The nanobody in this series covered a mostly helical patch of a DUF3788 domain-containing protein from Bacteroidota. The surface mixed acidic, basic and nonpolar side chains, and took in a short, largely polar loop beside the helices.

Target sequence: MDDLSIFPDKAKKPTENNLASKLGKTHDLWKKINSLVLEKYPEGAEEWFYSGKKYGWNYRIKDKKRAIIYFSPRDNFFKAGFIFGNRALKDIMESTISDTIKEELRRAPKYGEGTGLRLDIINDGIIPDIEQLINFKLKY

Starting nanobody: QLQLVESGGGLVQAGGSMRLSCAASRNITNFVVGWHRQAPGKQRELVAHIRKEFYNYADSVKGRFTISRDNTKNTVYLQMNSLKVEDTAVYYCAAHDFDTVKTYWGQGTQVTVSS

Predicted structure:
């Protein structure tokens, strides 16, 4: 199930030990990306949230208005999610971010809250892109 | 602001090697820095970028190109080995400043790989 969290059961809110066990070596990347957001925005509120049977338990860091980033745990990796408004998208398209990410954003459907991006976080090669994406998200 | 100046491009035979340099006008230790290229008739594409100890390469250059930097000289390098005709492009240095959330581009240097 490409959309379903590795933690599907509403009655079983994930613990840190649960997360570490399922993410394996990518757990360090989860912690690193979490730290990158909070380093830039220390007031970020972190929470697990349940999104029904289709999506299960997922994680986010948010300000008072919106999620800054979503984390979707999988088996030995996770997905990082963003929703970008039009100003952030313009900055991203003019930036040094990887072309595959730019192309995904060009093709993505536009919704009222913005344009969604989901990235597979498998290794640390994504860090240069992720840091820029966090910056562009927080700018607006 | 930040100025980026590329050097080291030119003409090289296929199979050869070349090293590009990008000199920054100030300290770029805390930037995402990298190289992009634009071949004739194509869109600009990422070649490689680096942020602290983290880096990534385009699939087409993995194993042949190496990005590195010398923070004491505010310089980013691209070592290009086993060059192919398909590597012919204008190569641009680029940097993202986390403090101002601005992106800076160099003027580009031509690399031409002849068969």
């Amino acid at each position: 199930m490409d959309d379903l969290s590795i933690f599907p059961d509403k009655a079983k809110k994930p613990t840190e030990n649960n997360l570490a066990s399922k993410l394996g070596k990518t757990h360090d990347l989860w912690k690193k990306i979490n730290s990158l957001v909070l380093e830039k925005y220390p007031e970020g509120a972190e929470e697990w949230f349940y999104s029904g049977k289709k999506y299960g338990w997922n994680y986010r860091i948010k300000d008072k208005k919106r999620a800054i980033i979503y984390f979707s745990p999988r088996d030995n990796f996770f997905k990082a999610g963003f929703i970008f408004g039009n100003r952030a998208l313009k900055d991203i398209m003019e930036s040094t971010i990887s072309d595959t990410i730019k192309e995904e954003l060009r093709r993505a459907p536009k919704y009222g809250e913005g344009t969604g991006l989901r990235l597979d976080i498998i290794n640390d090669g994504i860090i240069p892109d992720i840091e820029q994406l966090i910056n562009f998200k927080l700018k607006y | 602001q930040l100025q980026l100046v590329e050097s080291g491009g030119g003409l090289v035979q296929a199979g050869g090697s070349m090293r590009l340099s990008c000199a920054a006008s100030r300290n770029i230790t805390n930037f995402v820095v990298g190289w992009h290229r634009q071949a004739p008739g194509k869109q600009r594409e990422l070649v490689a970028h680096i942020r602290k100890e983290f880096y990534n390469y385009a699939d087409s250059v993995k194993g042949r190109f190496t990005i590195s930097r010398d923070n004491t000289k505010n310089t980013v390098y691209l070592q290009m080995n086993s060059l192919k005709v398909e590597d012919t492009a204008v190569y641009y240095c680029a940097a993202h400043d986390f403090d101002t959330v601005k992106t800076y581009w160099g003027q580009g240097t031509q690399v031409t790989v002849s068969s």

All structures and binding effects described here were computed, not measured. Residues are numbered sequentially along each chain, not by an antibody scheme. Every mutation was in the binder, and each variant was built on and compared with the incumbent, the best design up to that point.

The first variant, T103Q, changed a CDR3 threonine that only grazed the target's Glu94, Ser95, Thr96 and Phe136. Computed binding stayed about level, and the starting design remained the incumbent. Gln103 rested against Ser95 and Phe136 and hydrogen-bonded to the Thr96 backbone, but binder Val101 lost its contact with target Lys139, which may have offset those additions.

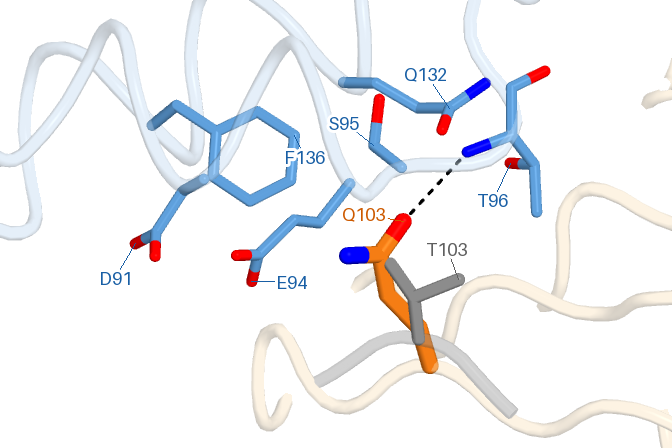
T103Q beside target Glu94, Ser95, Thr96 and Phe136, with the old side chain gray, the new one orange and target residues blue. Only one of the repeated predictions is pictured each time, with dashes for its possible hydrogen bonds; some don't hold up in repeat predictions, and the text doesn't count them.

F54M replaced a CDR2 phenylalanine that lay against the target's Lys32, Asp124, Ile127 and Pro128. The result was a large predicted loss, and the variant could not be placed reliably on the target. Methionine is also hydrophobic, so the site probably depended on the broad, rigid face of a ring, which a flexible chain cannot supply.

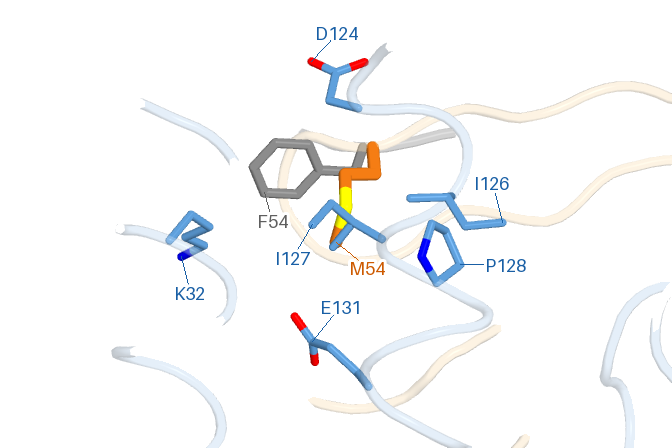
F54M laid onto the earlier design's pose, near target Lys32, Asp124, Ile127 and Pro128.

V32I+R51Q+Y55I altered residues around target Pro128. In CDR1, Val32 touched that proline and target Gln132. In CDR2, Arg51 leaned on the proline and formed a salt bridge with target Glu131, while Tyr55 skimmed the proline and target Gly125. Computed binding went down sharply, leaving no trustworthy model of the complex. Crowding at position 32 or the removal of the Tyr55 ring could have contributed, as could the change at 51, but their effects could not be separated.

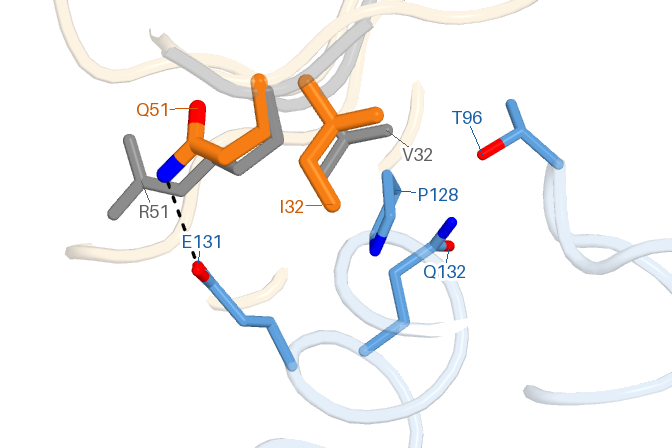
V32I and R51Q with target Thr96, Pro128, Glu131 and Gln132.

A94Y put a tyrosine at the base of CDR3, where alanine had sat against target Thr96. The variant was predicted to bind far more weakly, and its position on the target was uncertain. A space suited to a methyl group most likely had no room for a phenol ring.

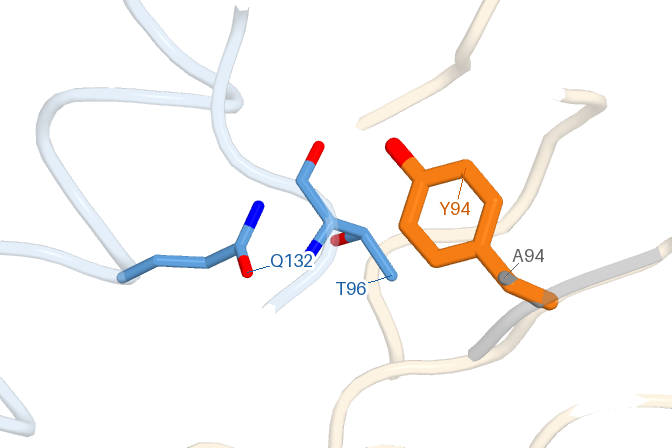
A94Y superimposed on the earlier design's pose, with target Thr96 and Gln132.

R51H+F98N+T103H replaced the arginine paired with target Glu131, the threonine at the edge of the target loop, and CDR3 Phe98. That phenylalanine had lain on the target's Glu131 and Asn135, with a backbone hydrogen bond to Lys40. Computed binding went up markedly, and this variant became the incumbent.

His51 still touched target Pro128 and now hydrogen-bonded to Glu131. Asn98 contacted Glu131 and hydrogen-bonded to Asn135, while His103 lay against target Glu94 and Ser95 and bonded to the Glu94 backbone. Binder Val101 also gained a backbone hydrogen bond to target Lys139, although binder Arg44 came near the like charge of target Lys102. A small amide plausibly suited the polar surroundings of position 98 better than a phenyl ring, but no mutation was tested alone.

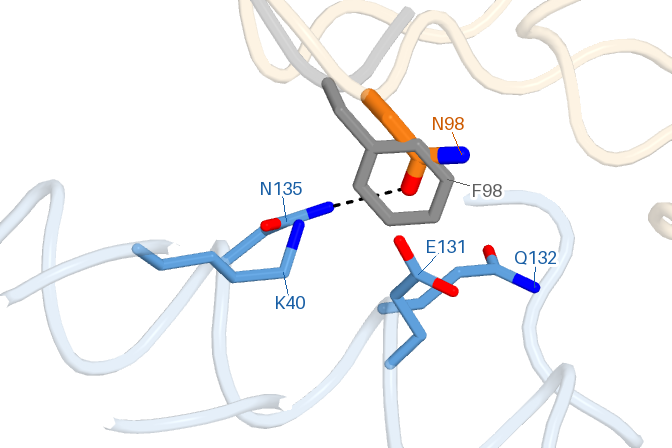
F98N among target Lys40, Glu131, Gln132 and Asn135.

V101N changed the CDR3 valine that nestled against the target's Asn135, Phe136 and Lys139. This brought a large predicted loss. Asn101 still reached Asn135 and Phe136, but lost both the packing and the backbone hydrogen bond with Lys139. Hydrogen bonds shifted elsewhere too, with binder His96 trading Asn135 for target Gln132. The phenylalanine ring and the hydrocarbon stem of the lysine probably favored a nonpolar neighbor over an amide that had to shed water.

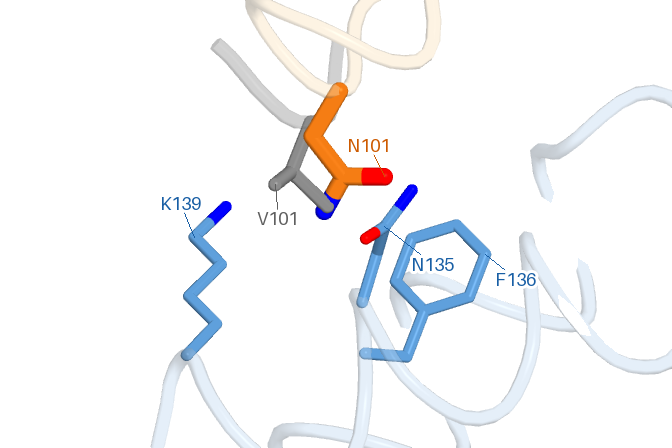
V101N next to target Asn135, Phe136 and Lys139.

H51F exchanged the histidine that touched target Pro128 and hydrogen-bonded to Glu131 for a nonpolar ring. The variant was predicted to bind more tightly and took over as incumbent. Phe51 lay against both target residues. Around it, binder Val32 gained contact with Glu131, binder Asn98 hydrogen-bonded to that glutamate, and binder His49 bonded to the backbone of target Gly125. Position 51 apparently did well covering nonpolar surface while another residue served as the glutamate's polar partner.

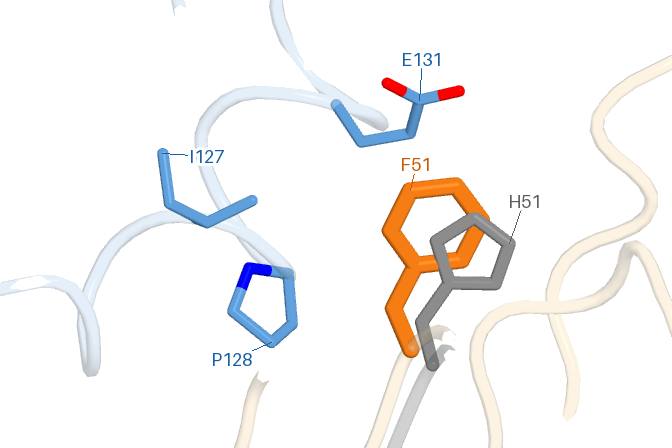
H51F facing target Ile127, Pro128 and Glu131.

F54Y added a hydroxyl to the ring that sat among the target's Lys32, Asp124, Ile127 and Pro128. Predicted binding was essentially unchanged, so Phe54 stayed. Tyr54 kept the same neighbors, though the bond from binder His49 to target Gly125 disappeared. Set beside the methionine result, this supported the idea that the aromatic ring was what mattered.

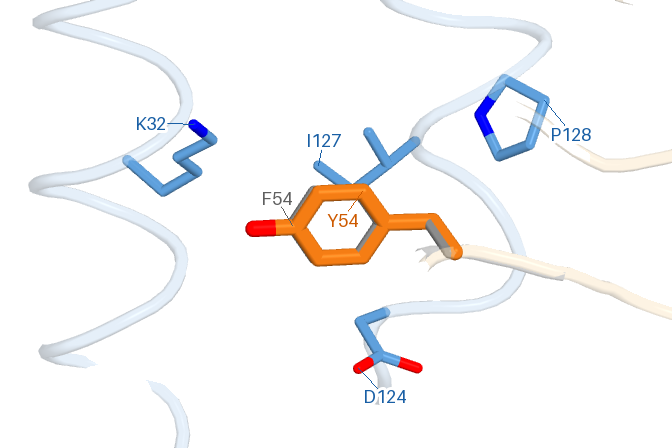
F54Y with target Lys32, Asp124, Ile127 and Pro128.

H49T+F54L+N98D replaced that same ring along with two polar residues. His49 in CDR2 had touched target Pro128 and bonded to the Gly125 backbone, and binder Asn98 had hydrogen-bonded to target Glu131 and Asn135. Computed binding fell steeply, and no dependable arrangement of the complex emerged. Leucine removed the aromatic face and aspartate would have put a negative charge beside Glu131. Either was a plausible cause, as was the shorter side chain at 49.

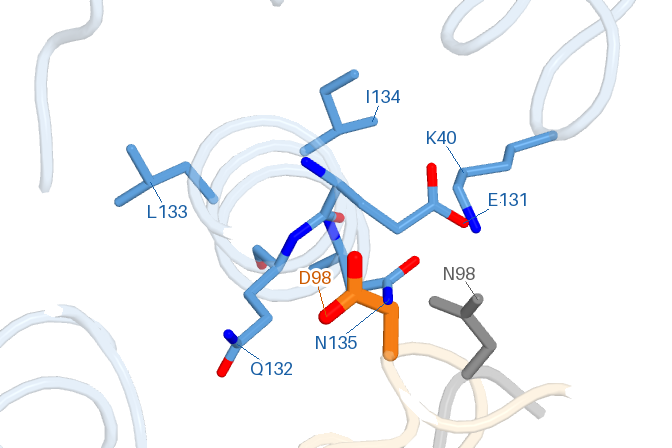
N98D overlaid on the earlier design's pose, near target Lys40, Glu131 and Asn135.

F31A+H103T trimmed a CDR1 phenylalanine that had no consistent contact with the target, and restored threonine where histidine had engaged target Glu94 and Ser95. The pair gave a predicted gain and was carried forward. Ala31 likewise made no lasting contact, and Thr103 rested on Ser95. In the framework, binder His36 now packed and hydrogen-bonded with target Thr96, giving up bonds to that residue's backbone and to target Asp99. Binder Val32 also reached Thr96, while binder Arg44 lost a salt bridge to Asp99. The nanobody may have settled differently on the loop, but the contacts did not clearly explain the gain.

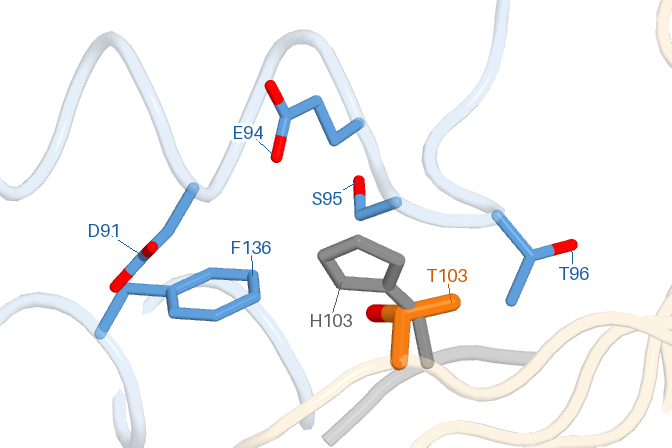
H103T alongside target Glu94, Ser95 and Thr96.

F54Y+N56S+H96F combined the tyrosine at the aromatic site with changes to CDR2 Asn56, which touched target Gly125, and CDR3 His96, which lay on target Gln132 and Phe136 and hydrogen-bonded to Asn135. Computed binding hardly moved, and the incumbent stood. Each new side chain kept its predecessor's neighbors, although Phe96 met Asn135 through packing alone, and binder Asn98 lost its bonds to target Lys40 and Asn135. Filling the space at 96 may have mattered more than hydrogen bonding.

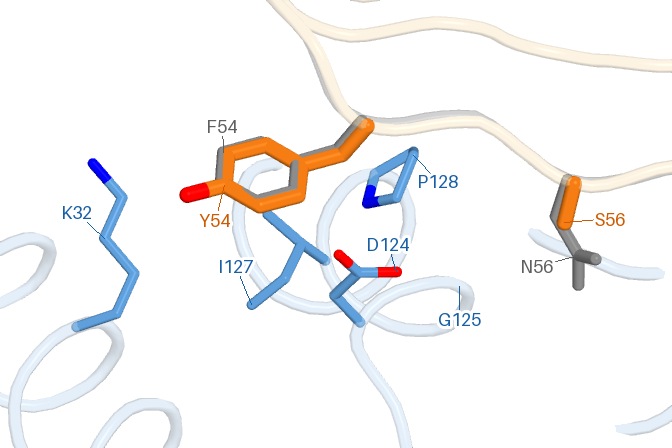
F54Y and N56S near target Lys32, Asp124, Gly125 and Pro128.

H49K+F51Y+F54Y changed CDR2 residues that all touched target Pro128. In the incumbent, His49 also bonded to the backbone of target Thr96, and Phe51 also covered target Ile127 and Glu131. The variant was predicted to bind more weakly. Lys49 added a salt bridge to target Asp129 and a hydrogen bond to Gln132, and Tyr51 bonded to Glu131. However, binder Val32 came away from Thr96 and Pro128, and binder His36 lost its bond to Thr96. The new polar interactions probably failed to repay the lost packing and the cost of burying polar groups.

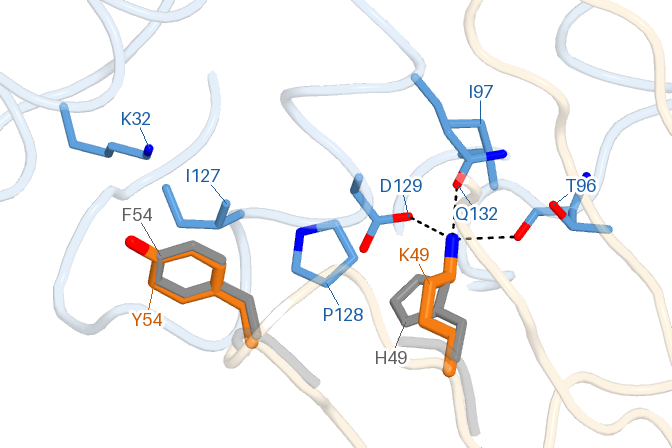
H49K and F54Y with target Lys32, Thr96, Pro128, Asp129 and Gln132.

F51R+A94L+H96N replaced the ring over target Ile127, Pro128 and Glu131, the alanine just within reach of target Thr96, and the histidine against target Gln132, Asn135 and Phe136. The predicted loss was large, and the binding geometry could not be established. Arginine at 51 had been compatible with the starting complex, so crowding by Leu94, echoing A94Y, or the missing ring at 96 seemed likelier explanations.

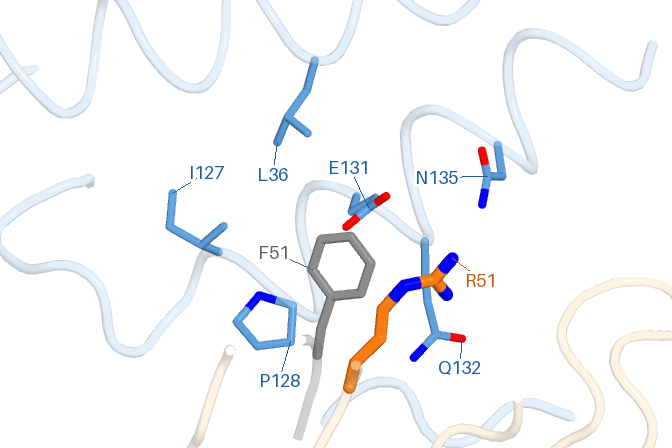
F51R beside target Ile127, Pro128 and Glu131.

V32T+A94P introduced a hydroxyl where valine contacted the target's Thr96, Pro128, Glu131 and Gln132, and a proline where alanine brushed Thr96. Computed binding went down. Thr32 hydrogen-bonded to Glu131 and kept Gln132, but no longer lay against Thr96 or Pro128. Pro94 did touch Thr96, and binder Asn98 lost its bond to target Lys40. Trading nonpolar contact for a hydrogen bond may again have been unfavorable, though proline could also have strained the base of CDR3.

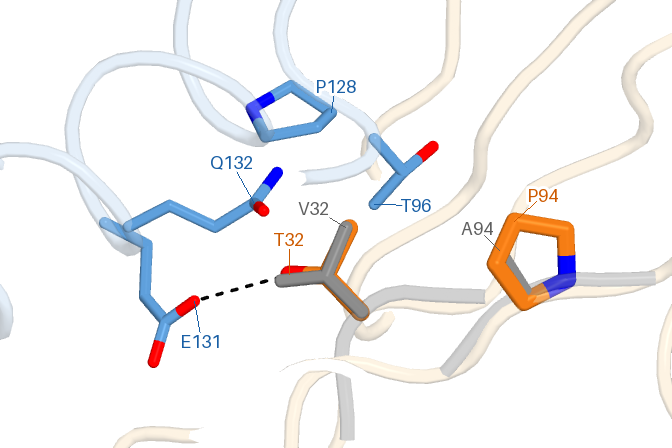
V32T and A94P around target Thr96, Pro128, Glu131 and Gln132.

Y55W+V101L enlarged both the tyrosine that skimmed target Gly125 and Pro128 and the valine on target Asn135, Phe136 and Lys139. There was no clear predicted gain or loss, and neither mutation was kept. Trp55 remained peripheral. Leu101 lost Phe136 but held Asn135 and Lys139, including the backbone hydrogen bond. The contrast with asparagine suggested that a nonpolar side chain against Lys139 was the important feature.

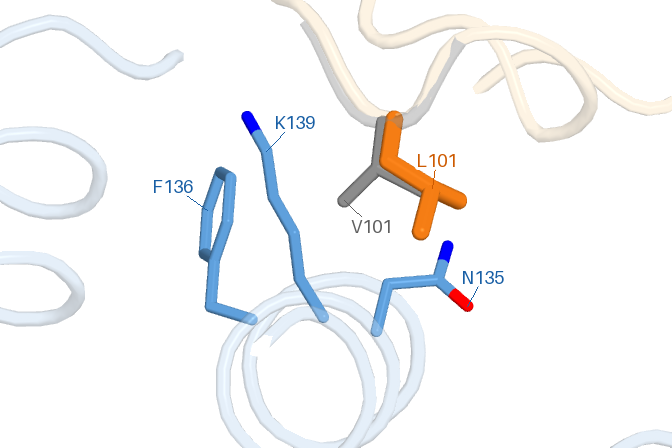
V101L against target Asn135, Phe136 and Lys139.

F51V+Y55W+N98H paired the same peripheral tryptophan with replacements for Phe51, on target Ile127, Pro128 and Glu131, and Asn98, which hydrogen-bonded to target Lys40, Glu131 and Asn135. The variant was predicted to bind about as tightly as the incumbent, which was retained. Val51 reached the same residues as the ring had, and His98 preserved the hydrogen bonds. In this combination, at least, a smaller hydrophobe seemed sufficient at 51 and another polar side chain served at 98.

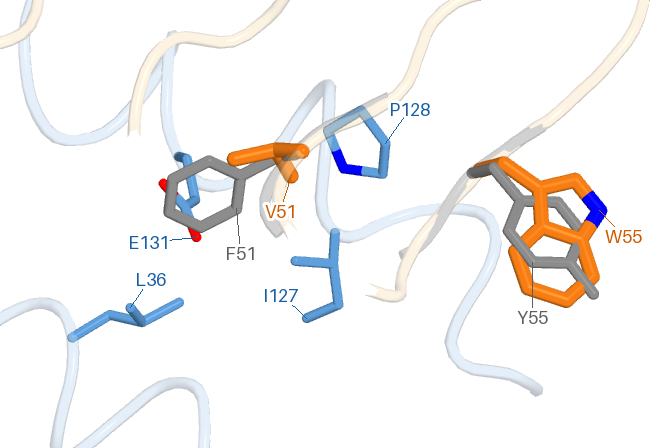
F51V and Y55W with target Leu36, Ile127, Pro128 and Glu131.

The best design overall was therefore the incumbent established by F31A+H103T. Because position 103 had returned to threonine, it differed from the start by F31A+R51F+F98N. It was predicted to bind far more tightly than the starting nanobody, and its interface was modelled with confidence.

Final nanobody: QLQLVESGGGLVQAGGSMRLSCAASRNITNAVVGWHRQAPGKQRELVAHIFKEFYNYADSVKGRFTISRDNTKNTVYLQMNSLKVEDTAVYYCAAHDNDTVKTYWGQGTQVTVSS

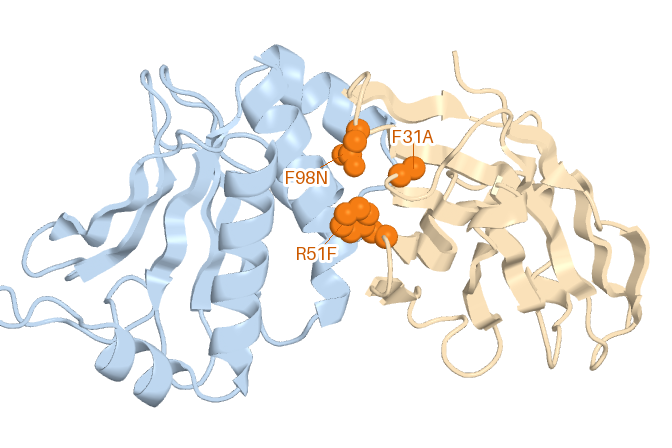
The whole final complex, with the target pale blue, the binder pale orange and the side chains that differ from the start as orange spheres.

Taken together, the predictions favored a binder that laid nonpolar side chains around the target's Ile127 and Pro128. That meant an aromatic ring, phenylalanine or tyrosine, at binder position 54, a hydrophobic residue at 51, and valine at 32, with His49 alongside. Farther along the target helix, they favored an uncharged hydrogen-bonding residue at 98, asparagine or histidine, to meet target Lys40, Glu131 and Asn135. They also favored a ring at 96 over target Gln132 and Phe136, and valine or leucine at 101 against target Lys139. At the target loop, the preferred arrangement kept a small Ala94, with framework His36 on target Thr96 and framework Leu46 on target Ser98 and Asp99.

The clearest things to avoid, each isolated by a single mutation, were loss of the ring at 54, bulk at 94 and a polar amide at 101. Combined mutations argued more tentatively against an acid at 98, near target Glu131, and against adding salt bridges or hydrogen bonds at the expense of close packing on the target's Thr96 and Pro128.